# Fitting a nanobody to GlcG

The starting design is a 116-residue nanobody with no reliably predicted placement on its target, the GlcG protein of a Dehalococcoidia bacterium.

Target sequence: MIEQQTLGLAEAEKAVTAMTEEASKGGRPMSMAVVDAWGNLISFARMNGASPLTARMAINKAYTAASFGIDTRNVNQWFKDAGKDVAWYDDHRLTVIHGGVAIRTKEGTLVGAIGTSGRHEDEDEALALVGKKALEDDI

Starting binder: EVKLVESGGGLVQPGGSLRLSCAASGSTFSKLAVGWYRQTPGKQRDLVADIDSDGDIYYGDSVKGRFTISRDNTKNTVYLQMNSLKPEDTAVYYCYGSLGFSNHYWGQGTQVTVSS

Co-folded model of the target and the binder:
């Protein structure tokens, strides 16, 4: 029997609220997802007008960051450096597009991830980092 | 600081056309995501269209096929060509710019009225 620390609903909703508030200040509508340590969806928001693709991409970016334990920017770089293709993992949910952010405790334990989609991938990542920042006192 | 000034609003008949312009001050225009919102009294502002710094374009569903957004980075200007105007398009149109989530800029607005 093993124990695994993970984000819960309270942390996930706190992050989604912070990201929704920030994204609502202007720009394209976006989708935001928070997953647990195993990549399972805890909380999700789709702003009015965000396309169905943004919803899937936000969830997939969060899933990918949790699965690899690193931000999707760094997953992308790893595949480039290794000369490998993410499609070889045979998991259509995996994506190397920026906007997935791994959430770790100060001790380094992976507890979940955040994913966002709706704008340029660097802006998606910046919004995910707003969500991560909102949890800094909880992790 | 970025300042945004709209022009080109006015009164037009249904089926008519208008072209809105938004002039931006400052050397960072080419890095902005820029676009247009509209607002009717008592309602929230709606995103009409935007164009990001890479030239990727978004249109709200109610204006697709009728409105065209473009930008000219040499003139620091964003344009909205509005064709096939309907009474429902009547609103104050606001120019909007963003350098990311910390830097949002709004114009003062220009009235567009579509009325027979």
């Amino acid at each position: 029997m093993i124990e695994q620390q993970t984000l819960g609903l309270a942390e996930a909703e706190k992050a989604v609220t912070a990201m929704t508030e920030e994204a609502s200040k202007g720009g394209r509508p976006m989708s935001m997802a928070v997953v647990d340590a195993w990549g399972n969806l805890i909380s999700f928001a789709r702003m009015n007008g965000a396309s169905p693709l943004t919803a899937r991409m936000a969830i997939n970016k969060a899933y990918t960051a949790a699965s690899f334990g690193i931000d999707t920017r760094n997953v992308n770089q790893w595949f480039k450096d290794a000369g490998k293709d993410v499609a070889w993992y045979d998991d259509h949910r995996l994506t190397v597009i920026h906007g997935g952010v791994a959430i770790r405790t100060k001790e380094g334990t992976l507890v979940g991830a955040i994913g966002t989609s709706g704008r340029h991938e660097d802006e998606d990542e910046a919004l995910a980092l707003v969500g991560k920042k909102a949890l800094e006192d909880d992790i | 600081e970025v300042k945004l000034v709209e022009s080109g609003g006015g009164l037009v008949q249904p089926g008519g056309s208008l072209r809105l312009s938004c002039a931006a001050s400052g050397s960072t225009f080419s890095k902005l995501a820029v676009g247009w919102y509209r607002q009717t009294p008592g309602k929230q502002r709606d995103l009409v269209a935007d164009i990001d710094s890479d030239g990727d374009i978004y249109y709200g569903d109610s204006v697709k096929g009728r409105f065209t957004i473009s930008r000219d980075n040499t003139k620091n200007t964003v344009y909205l060509q509005m064709n096939s105007l309907k009474p429902e398009d009547t609103a104050v149109y606001y120019c909007y710019g963003s350098l990311g989530f910390s830097n949002h800029y709004w114009g003062q607005g220009t009235q567009v009225t579509v009325s027979s």

All structures and binding changes here are computed, not measured. Residues are numbered sequentially along each chain, without an antibody scheme. Each step makes substitutions in the baseline, the best binder so far.

## CDR3 and CDR2

Q: Step 1 makes F101W+H104D in CDR3, where neither original residue has assignable contacts. Is it predicted to strengthen or weaken binding?

A: Predicted to weaken it, so the starting design stays. Neither design has a dependable placement, leaving the result unexplained.

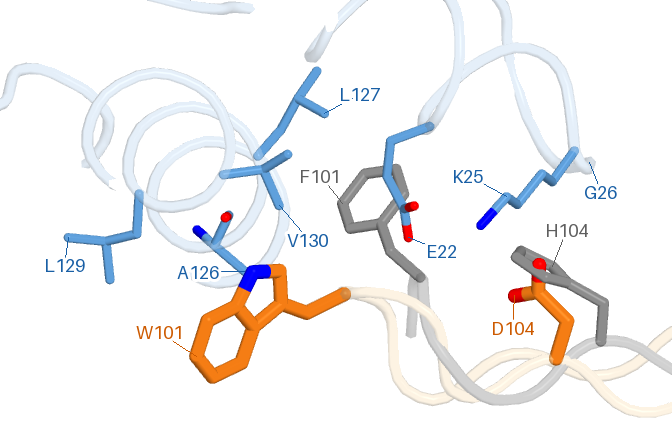
F101W+H104D with target Glu22, Lys25 and Leu127, showing old side chains in gray, new ones in orange and target residues in blue. Throughout, dashed lines are the polar contacts of just the one model drawn; some don't hold up in repeat predictions, and the text doesn't count them.

Q: Step 2, I57Q+H104R, changes CDR2 and CDR3 residues whose contacts are still undefined. Is the variant expected to bind more tightly than the baseline?

A: Yes, predicted binding is tighter, and this becomes the baseline. Binder Arg104 forms a salt bridge with target Glu22, hydrogen-bonds to its backbone and rests against target Lys25. Binder Gln57 only grazes target Arg28. Arginine's reach and positive charge offer a plausible explanation, but neither substitution is tested alone.

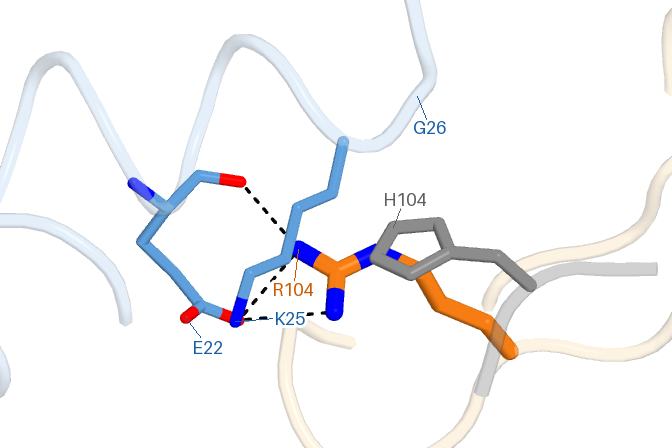
H104R with target Glu22, Lys25 and Gly26.

Q: Step 3 is G100Y+R104G. Binder Gly100 has no consistent partner, while Arg104 holds target Glu22 and Lys25. Is the prediction gain, loss or neutral?

A: Loss, and the baseline stays. The binder can no longer be placed reliably. Removing the salt bridge or crowding the loop with tyrosine could be responsible.

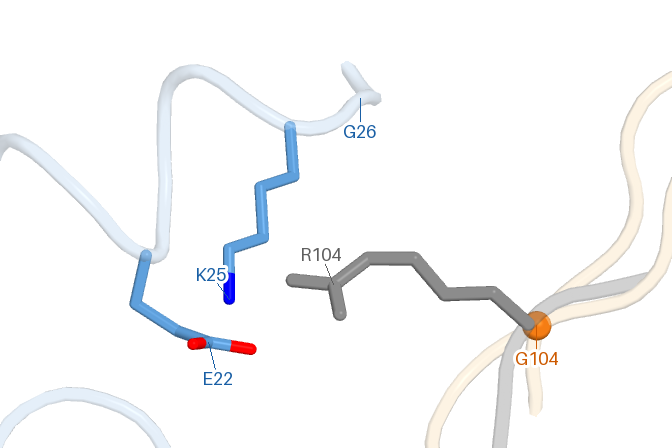
R104G laid onto the earlier design's pose, with target Glu22, Lys25 and Gly26.

Q: Step 4 is F101Y. Binder Phe101 lies against target Glu22, Arg119, Ala126 and Leu127. Is the added hydroxyl a help, a hindrance or neither?

A: Neither, really: predicted binding is about the same, and Phe101 stays. Tyrosine meets target Glu22, Glu123, Ala126 and Leu127 and hydrogen-bonds to the Glu123 backbone. That bond may only offset the lost Arg119 contact or the cost of taking a hydroxyl out of water.

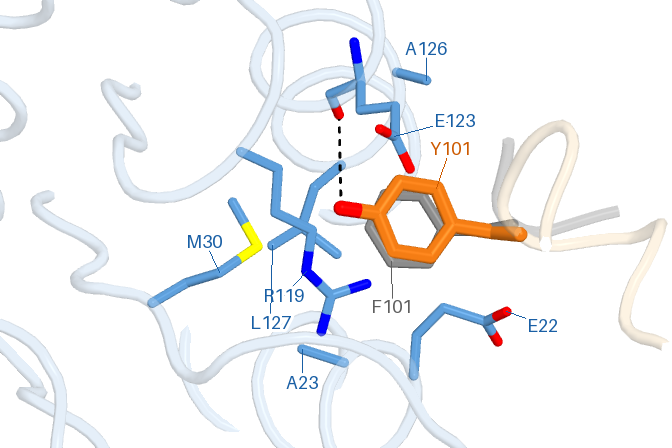
F101Y with target Glu22, Arg119, Glu123, Ala126 and Leu127.

## Around target Arg28 and His120

Q: Step 5 is I51W+S98Y. Binder Ile51 skims target Arg28, and binder Ser98 skims target Glu123. Does the association become less stable?

A: Yes, it is predicted to be far less stable, and the pair is dropped. No trustworthy placement emerges. One or both large rings may lack room.

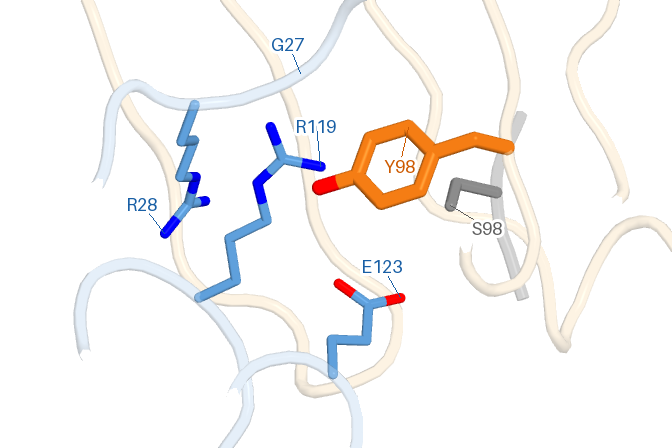
S98Y with target Gly27, Arg28, Arg119 and Glu123.

Q: Step 6, D52S, replaces an aspartate in marginal contact with target Arg28 and His120. Is it predicted to strengthen or weaken binding?

A: Predicted to weaken it, so binder Asp52 stays. The placement becomes uncertain. Such faint contacts hardly explain this, though the acid may complement nearby positive charge or support CDR2's shape.

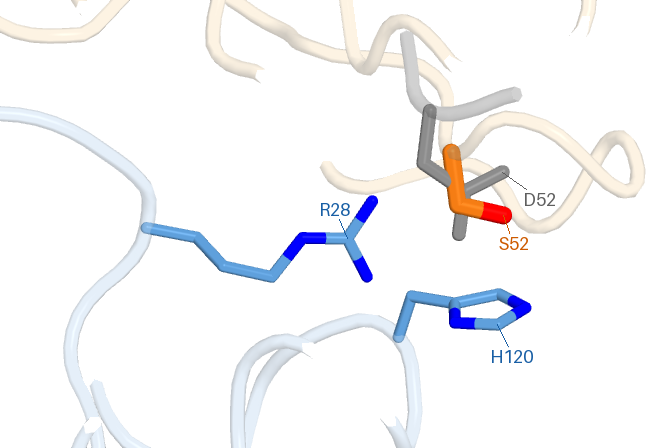
D52S with target Arg28 and His120.

Q: Step 7 is D54F+Y58W. Binder Asp54 hydrogen-bonds to target His120, and binder Tyr58 leans on target Arg28 and Pro29. Does the variant bind more tightly?

A: Yes, by prediction, and both substitutions are kept. Phe54 lies against His120, Trp58 covers Arg28 and Pro29, and binder Leu47 gains contact with target Gly27. More aromatic surface probably improves the fit, though each ring's share is unknown.

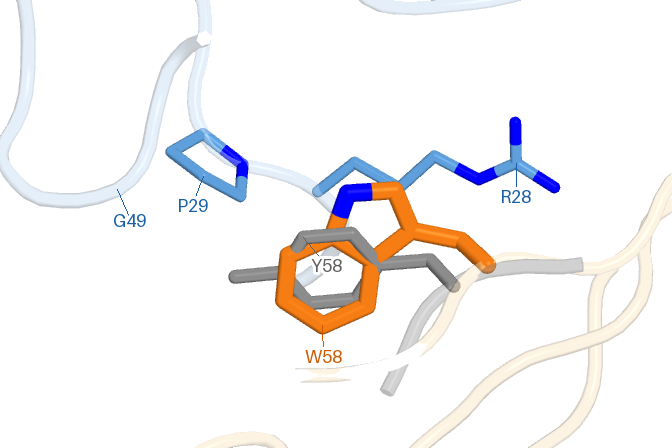
Y58W with target Arg28, Pro29 and Gly49.

Q: Step 8 is D52E+F54L. Binder Asp52 brushes target Arg28 and His120, and binder Phe54 rests on that histidine. Gain, loss or neutral?

A: A large predicted loss, so the baseline stands. The variant has no dependable placement. The longer acid may fit poorly, or leucine may be a poor stand-in for a flat ring.

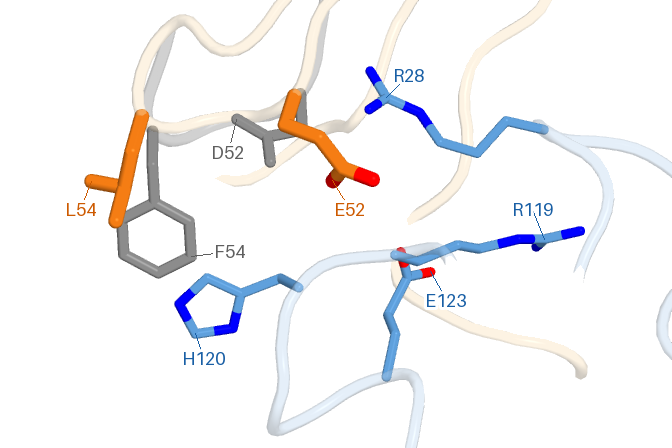
D52E+F54L with target Arg28, Arg119, His120 and Glu123.

## The target's charged side chains

Q: Step 9 is D56Q+R104S. Binder Asp56 makes a salt bridge and a backbone hydrogen bond with target Arg28, while binder Arg104 engages target Glu22 and Lys25. A help, a hindrance or neither?

A: A predicted hindrance, and it is not kept. Gln56 retains only the backbone bond and Ser104 has no lasting contact, although binder Phe101 now reaches target Ala23. The missing salt bridges are the likely cost, in unknown proportions.

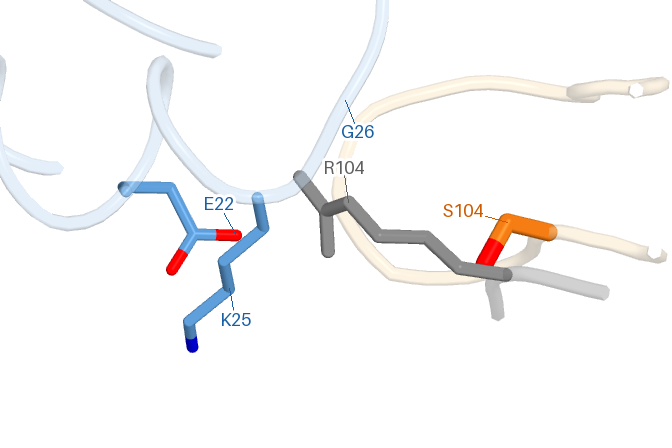
R104S with target Glu22, Lys25 and Gly26.

Q: Step 10, A33S, changes a CDR1 alanine with no consistent target contact. Does it make the association less stable?

A: No, the modelled association becomes more stable, and Ser33 joins the baseline. It just reaches target Glu123. A small hydroxyl may suit that acidic neighbour, but so light a contact explains little.

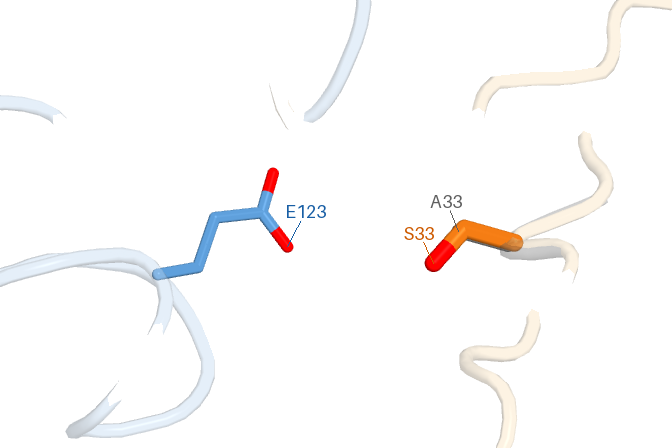
A33S with target Glu123.

Q: Step 11 is D50E+S98A. Binder Asp50 sits against target Arg28 in a salt bridge, and binder Ser98 now has no regular partner. Is the pair predicted to strengthen or weaken binding?

A: Predicted to strengthen it, and both carry forward. Glu50 keeps the salt bridge, Ala98 remains without a steady partner, and binder Tyr96 now meets target Gly27 and hydrogen-bonds to its backbone. Either substitution might let the binder settle better against this target loop.

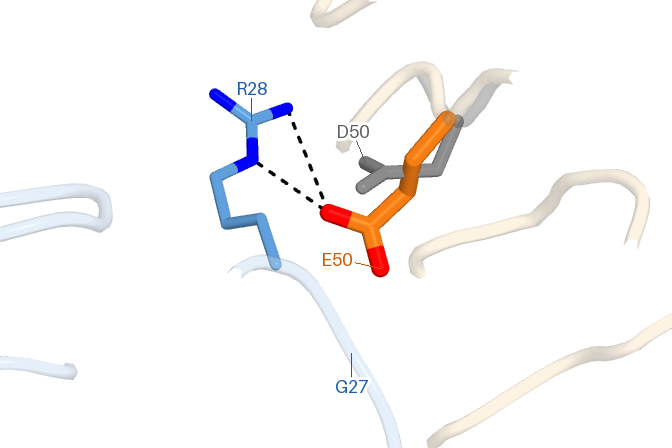
D50E with target Gly27 and Arg28.

## The target's glycine loop and neighbouring helices

Q: Step 12 is Y96E. Binder Tyr96 covers target Gly26 and Gly27 and hydrogen-bonds to the latter's backbone. Does the variant bind more tightly?

A: No, predicted binding is far weaker, and Tyr96 stays. Glu96 merely skims target Lys25, Gly26 and Gly27. Binder Arg104 loses both bonds to target Glu22, and binder Phe101 trades target Arg119 for Met30. Binder Glu50 gains packing and a hydrogen bond to the backbone of target Arg28. Glycines leave backbone exposed for a flat ring to cover, and removing this ring seems to shift the wider interface.

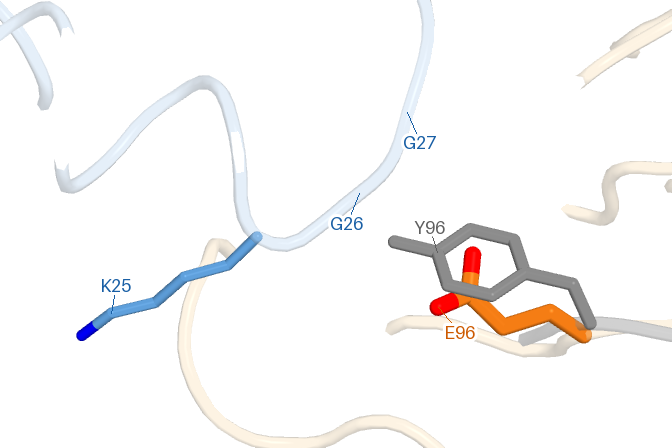
Y96E with target Lys25, Gly26 and Gly27.

Q: Step 13 is W58D+F101Y. Binder Trp58 covers target Arg28 and Pro29, while binder Phe101 nestles among target Glu22, Arg119, Glu123, Ala126 and Leu127. Gain, loss or neutral?

A: A large predicted loss, leaving the baseline unchanged. No reliable placement remains. Since F101Y alone is about neutral in step 4, losing the tryptophan is the likelier cause, although the baseline has changed in between.

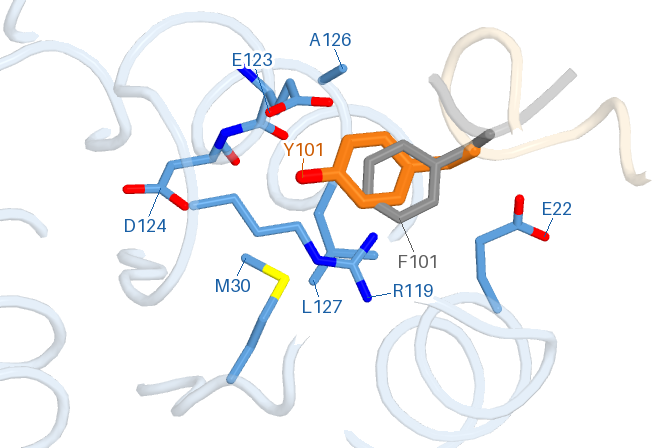
F101Y with target Glu22, Arg119, Glu123, Ala126 and Leu127.

Q: Step 14, G100S, replaces a glycine that lightly meets target Glu123. A help, a hindrance or neither?

A: A predicted hindrance, so binder Gly100 stays. Serine grazes target Glu123 and Ala126, which does not explain the decline. CDR3 may need glycine's small size or backbone freedom here, a reading consistent with step 3.

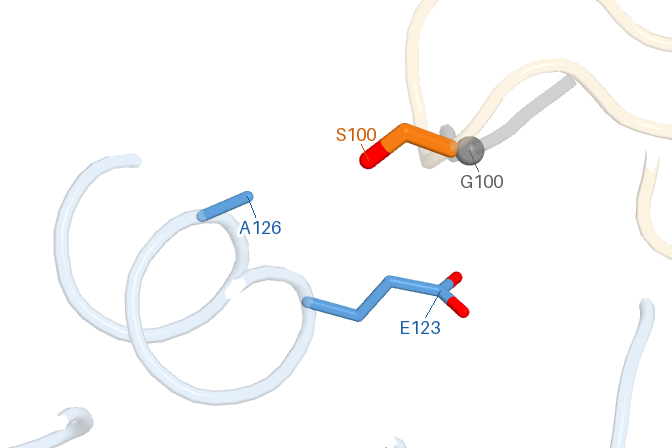
G100S with target Glu123 and Ala126.

## Target Glu22, His120 and Arg28

Q: Step 15 is F54D+R104D. Binder Phe54 rests on target His120, and binder Arg104 bonds to target Glu22 and lies along Lys25. Does the association become less stable?

A: Yes, it is computed to be much less stable, and the pair is dropped. The placement is uncertain. An acid at binder position 104 probably repels Glu22, and losing the ring at 54 may add to the cost.

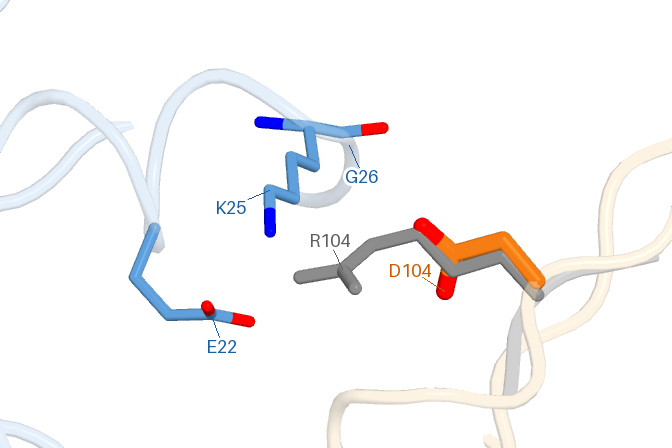
R104D laid onto the earlier design's pose, with target Glu22, Lys25 and Gly26.

Q: Step 16, E50S, replaces a glutamate that forms a salt bridge with target Arg28. Is it predicted to strengthen or weaken binding?

A: Predicted to weaken it greatly, so binder Glu50 stays. Serine scarcely reaches Arg28, and binder Tyr96 loses its hydrogen bond to target Gly27. The charge pair appears to help align neighbouring contacts too.

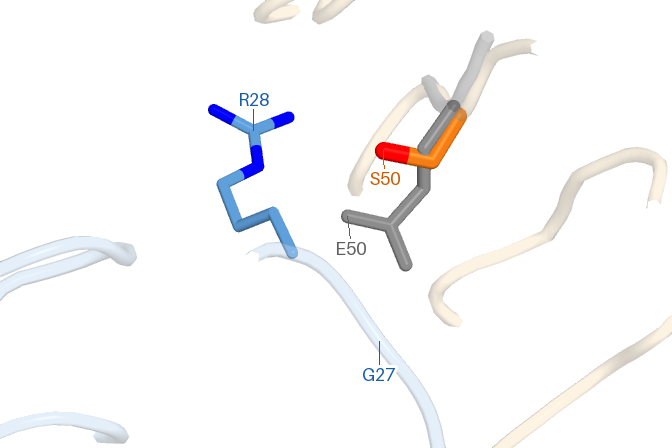
E50S with target Gly27 and Arg28.

## The whole interface

The best design is the baseline from step 11, carrying A33S+D50E+D54F+I57Q+Y58W+S98A+H104R. Its predicted binding is far better than the starting design's, with moderate confidence in the modelled interface.

Final binder: EVKLVESGGGLVQPGGSLRLSCAASGSTFSKLSVGWYRQTPGKQRDLVAEIDSFGDQWYGDSVKGRFTISRDNTKNTVYLQMNSLKPEDTAVYYCYGALGFSNRYWGQGTQVTVSS

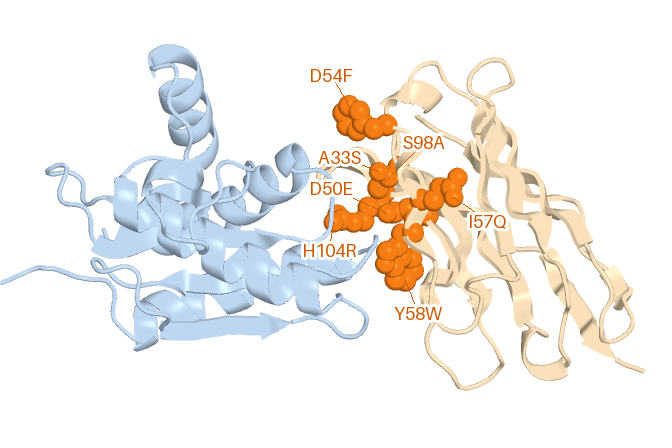
The final complex, with the target pale blue, the binder pale orange and side chains that differ from the start as orange spheres.

The predictions favor a binder that surrounds the target loop from Gly26 to Pro29. Binder acids Glu50 and Asp56 pair with its Arg28, while binder Trp58 and Leu47 supply packing surface. Binder Tyr96 covers the glycines and, like framework Tyr37, hydrogen-bonds to the backbone of target Gly27.

Beyond that loop, they favor a binder ring at 54 against target His120, phenylalanine or tyrosine at 101 against the target helices, and arginine at 104 facing target Glu22. Support for 54, 56, 58 and 104 comes only from paired substitutions and modelled contacts.

Where the binder makes little contact, the predictions favor small residues: Ser33, Asp52, Ala98 and Gly100. They argue against removing the charges at 50, 52 or 104, replacing the rings at 54, 58 or 96 with acids, and adding bulky rings at 51 and 98 together.